Student: Which surface does this nanobody cover on its target, a DUF6482 family protein from Salinicola?

Target: MRFEEFVALAQDGQVQRLHIEALSPADYQYRAYIGEESICLLNEDGSPIQERDLSQARQRLRDAGDITNMPLYLVQFMQQFDDLAAGLPRLTHRVPMSIG

Starting nanobody, numbered sequentially: EVQLVESGGGVVQPGGSLRLSCVASRIDFSRHIFAWYRQTPGNQRDWLATIFSDGSSGYADSVKGRFTVSRDNAKNTVYLQMNSLRPEDTALYYCRDLNPDYWGQGTLVTVSS

Predicted structure:
């Protein structure tokens, strides 16, 4: 889903929650939960939005305006020593957060 | 339980063309958004192209003008037409369903003289 479409749905109260997924120390991406589905948030060209850090993610959400009532979570992957090399799903930790 | 199966990879000379296919099963295909990625050894998967449910598309600068993504909803299939192939296009190519988030097993493309 393009970010602009997501913003419109979020302002209309249609987004149940947003996850900021910390895929690495310098790669944060978005997943929106809408109805019974989830979807990656995309740039206009269709690429996944990638934030360098959590501060950039907060700034993008602040700049969108009128979406602060939507539940927001930071999702962190609990990494074990050889788990990333195997490509297997790992334990996740979901932390409520605010746009600030 | 979504399954994505890529095919059409192979060995081709520089300047050649290939068409990759990604067949999706067990989904309402027409509502889904798909993307193509590629990966070389020791590197992260690179985004190449996205095909939206309405048929609109977008491309990474490295492939724009040479690659075309398309879909056939009647066949539950996404295509990647690759033209003017270069040695640096050698990679394992993956199809991804963006809702929720599924990946195929990949198909290997080798571009060599």
């Amino acid at each position: 889903m393009r970010f602009e479409e997501f913003v419109a749905l979020a302002q209309d109260g249609q987004v149940q929650r947003l996850h900021i997924e910390a895929l690495s120390p310098a790669d944060y991406q978005y997943r929106a939960y809408i109805g019974e589905e989830s979807i990656c948030l995309l740039n206009e060209d269709g690429s996944p939005i990638q934030e360098r850090d959590l501060s950039q993610a907060r700034q993008r959400l602040r700049d969108a305006g009128d979406i602060t009532n939507m539940p927001l979570y930071l999702v962190q992957f609990m990494q074990q020593f050889d788990d990333l090399a195997a490509g297997l799903p790992r334990l996740t930790h979901r932390v409520p957060m605010s746009i600030g | 339980e979504v399954q994505l199966v890529e095919s059409g990879g192979g060995v081709v000379q520089p300047g050649g063309s290939l068409r990759l296919s990604c067949v999706a099963s067990r989904i309402d295909f027409s509502r889904h958004i798909f993307a193509w990625y590629r990966q070389t050894p020791g590197n992260q998967r690179d985004w190449l192209a996205t095909i939206f449910s309405d048929g609109s598309s977008g491309y990474a600068d490295s492939v724009k003008g040479r690659f075309t993504v398309s879909r056939d909803n009647a066949k539950n299939t996404v295509y990647l037409q690759m033209n003017s192939l270069r040695p640096e296009d050698t990679a394992l190519y993956y199809c991804r369903d963006l809702n929720p988030d599924y990946w195929g097993q990949g198909t290997l493309v080798t571009v060599s003289s």

Tutor: It covers strands bearing target R31, I39 and L42, plus R2 and the D45 to P48 loop, where the binder's framework W47 rests. Every structure and binding effect here is computed rather than measured.

Student: How does the starting design fare with I33L+Y59L?

Tutor: It ranks higher and becomes the incumbent. In CDR1, L33 settles against target I39, which isoleucine only grazed. Position 59 in CDR2 skims target D45 either way. CDR3's backbone hydrogen bonds shift, and its D101 gains a salt bridge to target R90. Neither mutation can take sole credit.

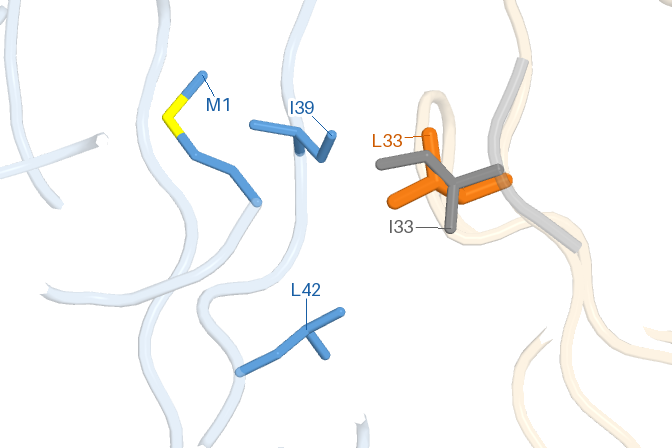
I33L near target M1, I39 and L42, with the old side chain gray, the new orange and target residues blue. Only one of the repeated predictions is pictured each time, with dashes for its possible hydrogen bonds; the text counts only contacts that most of the models share.

Student: What about F52N+L98V?

Tutor: Predicted affinity falls sharply, and no reliable pose emerges. F52 in CDR2 lay against target R2, L42 and G46, and L98 in CDR3 against target C40 and L42. Shrinking both probably uncovers the hydrophobic patch around L42.

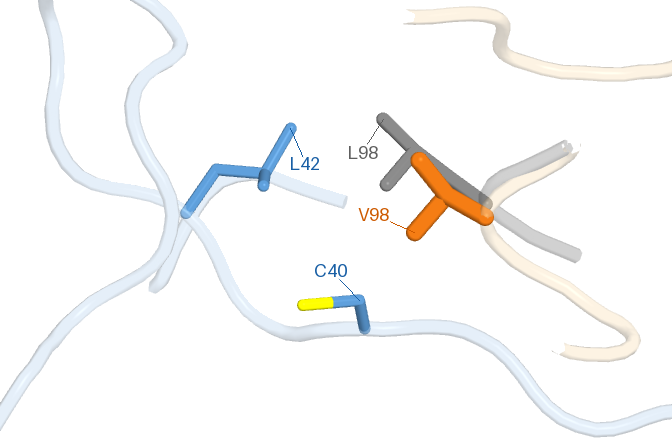
L98V laid onto the earlier pose, beside target C40 and L42.

Student: And G58N+N99Y?

Tutor: A large predicted loss, with the placement uncertain. G58 in CDR2 only brushed target D45. N99 in CDR3 touched target I39 and bonded through its backbone to R31 and S38, an arrangement a ring might disturb.

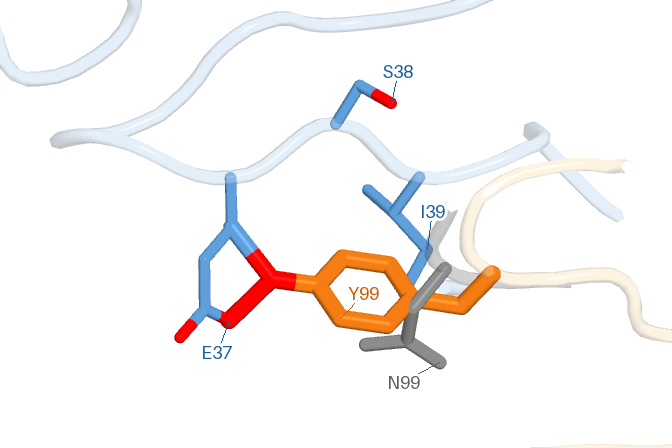
N99Y near target E37, S38 and I39.

Student: What does T50N+F52E do?

Tutor: It ranks far lower, in a different pose. T50 in CDR2 loses its hydrogen bond to the target's G46 backbone, and E52 scarcely reaches target L42. A carboxylate is probably a poor replacement for a ring on that nonpolar surface.

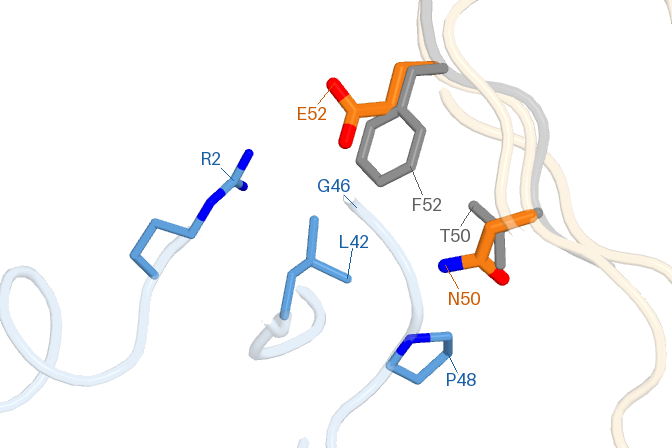
T50N+F52E, with the old binder laid onto the new pose, near target R2, L42, G46 and P48.

Student: How about R31Y+N99W?

Tutor: This is expected to reduce affinity greatly, and no dependable pose remains. The binder's own R31, in CDR1, had a salt bridge to target E37 that tyrosine cannot make. Tryptophan may also crowd the strand beside position 99.

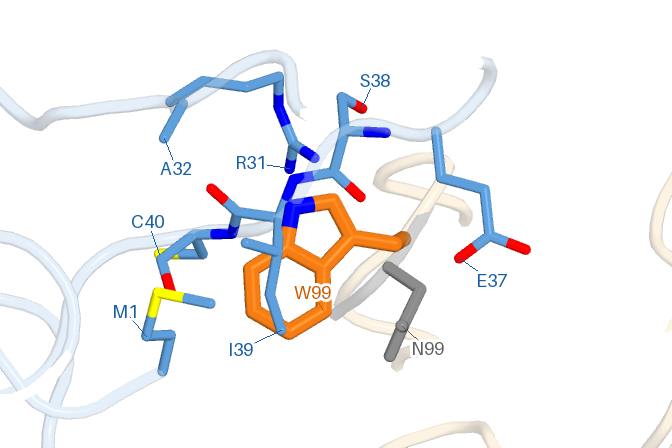
N99W laid onto the earlier pose, near target R31, E37, S38 and I39.

Student: What happens with L33E+D101Y?

Tutor: Predicted affinity falls. E33 still touches target I39 and bonds to the M1 backbone. Y101 bonds to target E21 and lies against R31, F77 and P89, but gives up aspartate's salt bridges to R31 and R90. The new contacts apparently don't repay that loss or the charge placed beside I39.

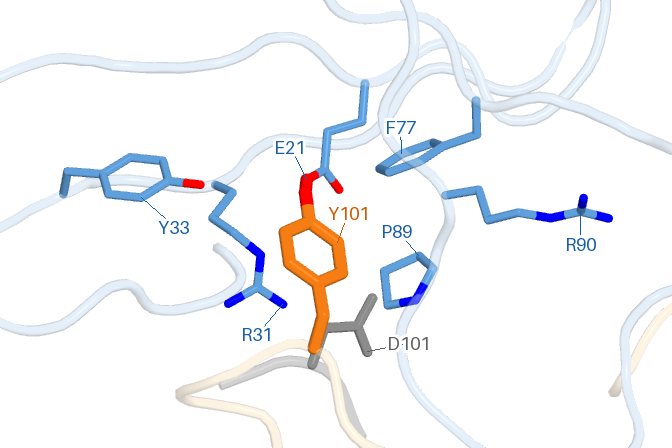
D101Y among target E21, R31, F77, P89 and R90.

Student: And F52T+P100A?

Tutor: That trial ranks lower. Threonine loses the ring's contacts with target R2, L42 and G46, and binder L98 slips off L42 too. In CDR3, proline only grazed target R31 and S38, and alanine makes no lasting contact, so the missing ring is the likelier cause.

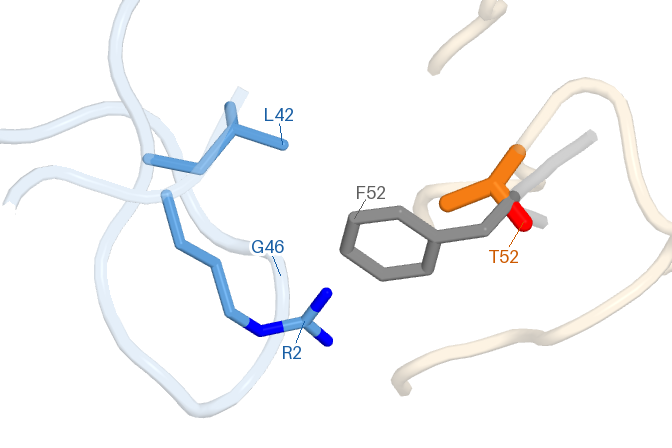
F52T near target R2, L42 and G46.

Student: What of L33F+R96Y?

Tutor: A steep predicted loss, without a trustworthy pose. Tyrosine removes the like-charge pairing of CDR3's R96 with target R31, which sounds helpful. But either new ring may fit poorly, including the one replacing leucine against target I39.

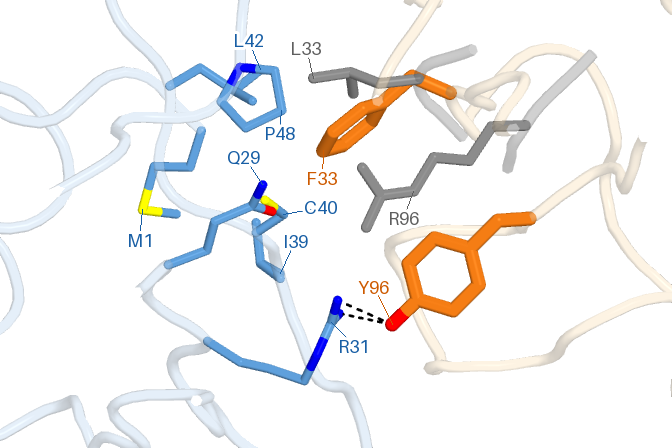
L33F+R96Y near target Q29, R31, I39 and L42.

Student: How does F52Y+P100A compare?

Tutor: Predicted affinity rises, making this the incumbent. Y52 holds target R2 and L42, A100 has no lasting contact, and binder L98 gains a backbone bond to target R31. This differs from F52T+P100A only at 52, so tyrosine is favored over threonine there. Whether it beats phenylalanine remains open.

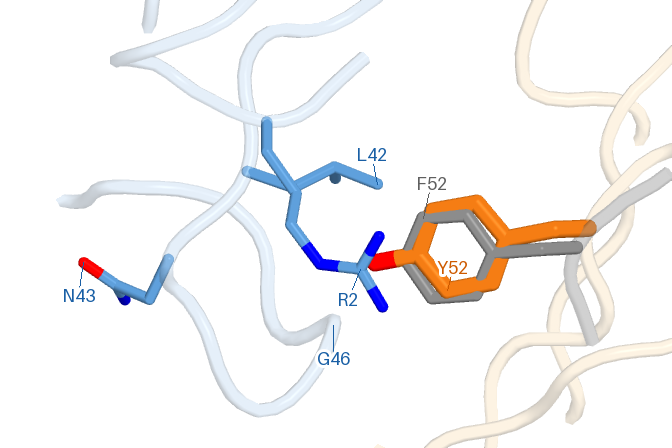
F52Y near target R2, L42 and G46.

Student: What about Y52P+L98F?

Tutor: It ranks much lower and finds no convincing pose. Proline removes the ring from target R2 and L42 and restricts the backbone. Phenylalanine may be too bulky where L98 pairs, backbone to backbone, with target C40.

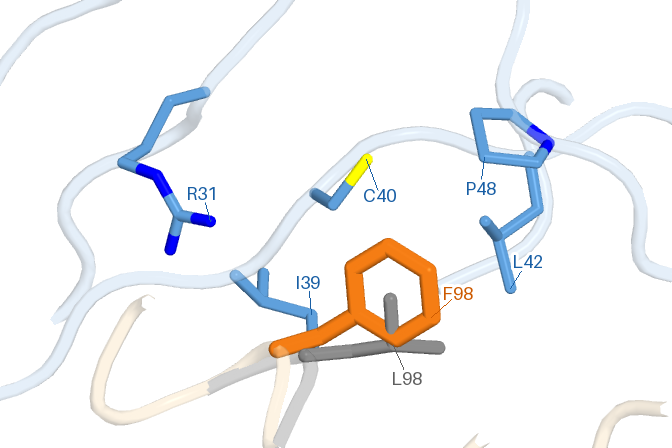
L98F laid onto the earlier pose, near target R31, C40 and L42.

Student: And L33T+Y52K?

Tutor: Predicted affinity falls steeply. Position 33 touches target I39 lightly before and after. K52 only skims target R2 and L42, and binder L98 loses L42. A flexible positive chain beside an arginine seems a poor substitute for a ring.

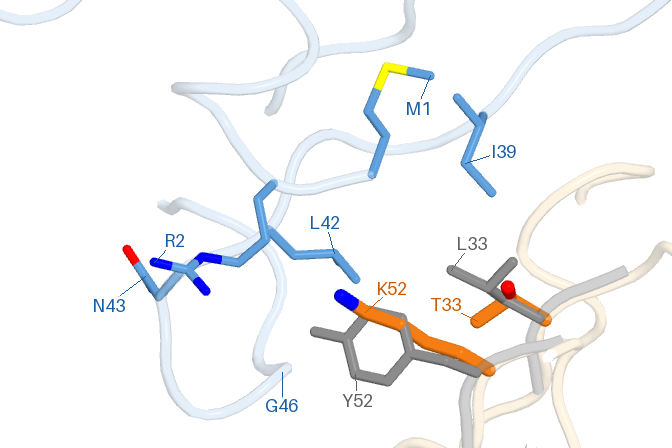
L33T+Y52K near target R2, I39 and L42.

Student: What does N99F+D101Y give?

Tutor: A large predicted loss. F99 touches target E37 and I39, but the backbone bonds from 99 to target R31 and S38 disappear. Y101 again trades the salt bridges for contacts with target E21, R31, F77 and P89. Either sacrifice could matter.

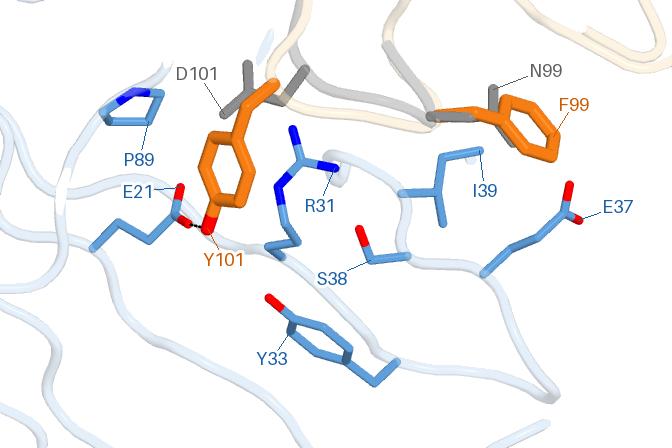
N99F+D101Y near target E21, R31, E37, I39 and P89.

Student: How about S53T+D101L?

Tutor: This pair is expected to enhance affinity and becomes the incumbent. Position 53 in CDR2 has no stable contact either way. L101 surrenders the salt bridges but nestles against target R31, F77 and P89, removing a negative charge near E21. Binder R96 and A100 gain hydrogen bonds to target Q29 and R31 respectively, while binder R31 loses target E37. A compact hydrophobe probably suits this site, though S53T could contribute.

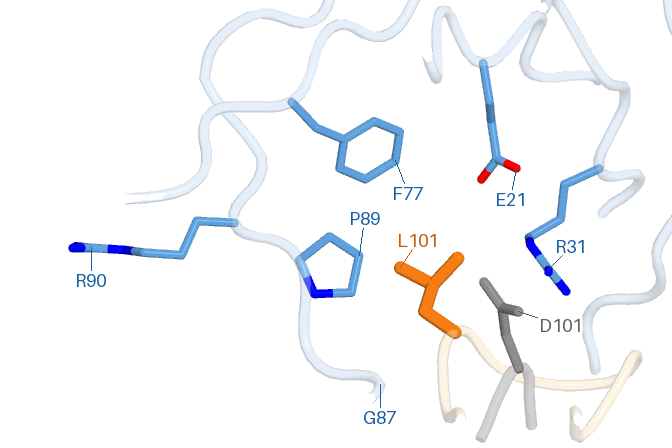
D101L among target E21, R31, F77, P89 and R90.

Student: And T50H+L101W?

Tutor: It ranks far lower, with no credible pose. Histidine replaces the small hydroxyl-bearing side chain that bonded at target G46, and tryptophan may overfill leucine's place by target F77 and P89.

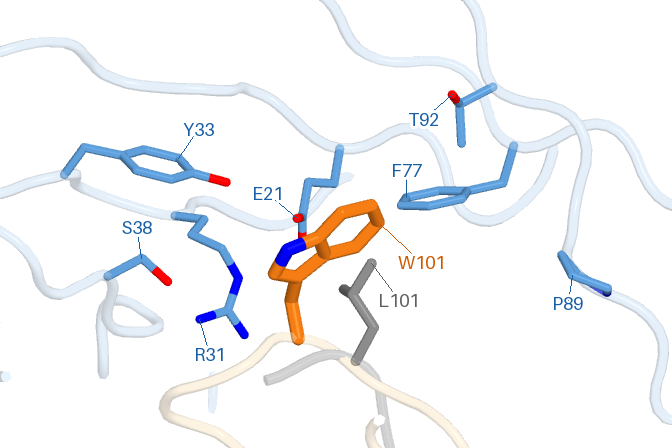
L101W near target R31, F77 and P89.

Student: What happens with L98W+A100W?

Tutor: Predicted affinity falls heavily, and the pose is unresolved. Both original residues bonded to target R31 through their backbones, and L98 also paired with target C40. Two large rings plausibly prevent that close approach.

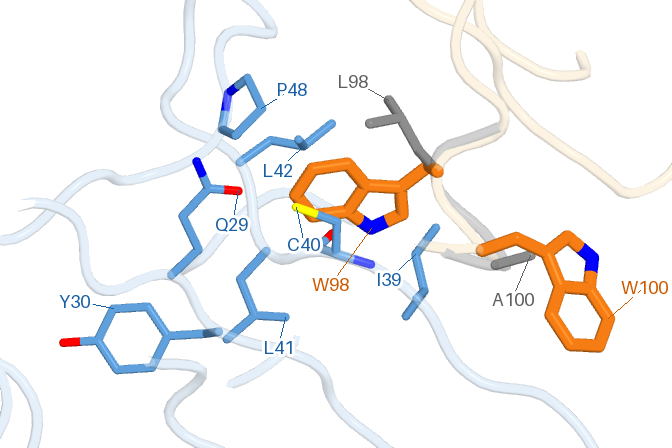
L98W+A100W laid onto the earlier pose, near target Q29, I39, C40 and L42.

Student: What about L59V+Y102D?

Tutor: It ranks about level, so the incumbent stays. Position 59 still only skims target D45. In CDR3, Y102 rested on target L88, whereas aspartate just grazes R90, suggesting the L88 contact is dispensable.

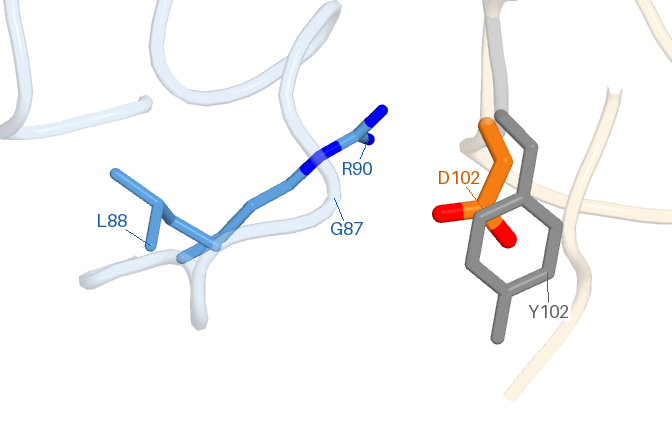
Y102D near target G87, L88 and R90.

Student: And G58Q+L59F?

Tutor: Predicted affinity is essentially unchanged, and the incumbent stands. Where glycine brushed target D45, glutamine bonds to R2 and the backbone of E44, D45 and G46. F59 loses its faint touch on target D45, and binder T50 no longer presses against G46. The contacts don't explain why those extra bonds bring no gain.

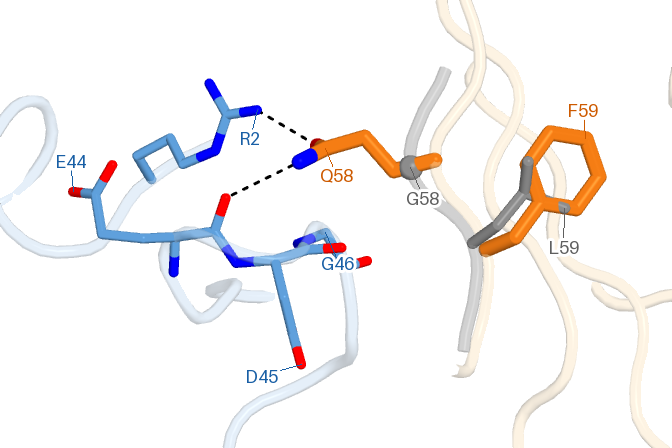
G58Q+L59F near target R2, E44, D45 and G46.

Student: Which design is best overall?

Tutor: The one carrying I33L+F52Y+S53T+Y59L+P100A+D101L. It ranks far higher than the start, with a confidently predicted interface.

Its sequence: EVQLVESGGGVVQPGGSLRLSCVASRIDFSRHLFAWYRQTPGNQRDWLATIYTDGSSGLADSVKGRFTVSRDNAKNTVYLQMNSLRPEDTALYYCRDLNALYWGQGTLVTVSS

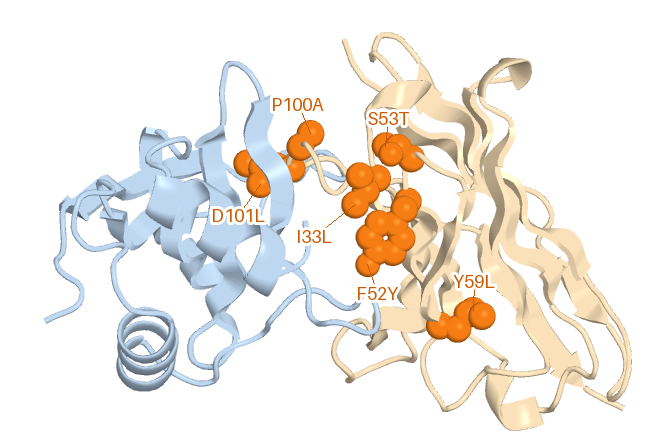
The final complex, with the target pale blue, the binder pale orange and side chains differing from the start as orange spheres.

Student: So what does this target want from a binder?

Tutor: The predictions favor an aromatic ring at binder 52 against target R2 and L42, and leucine at 33 against target I39. Binder W47 and the small, hydrogen-bonding T50 hold the loop around target G46. In CDR3, they favor modest side chains, L98, N99 and A100, whose backbone bonds to target C40, S38 and R31, plus leucine at 101 against target F77 and P89. Binder positions 58, 59 and 102 look more tolerant.

They disfavor losing the ring at 52, replacing T50, and putting aromatics at 98 through 101. Since the mutations came in pairs, these preferences are mostly inferences.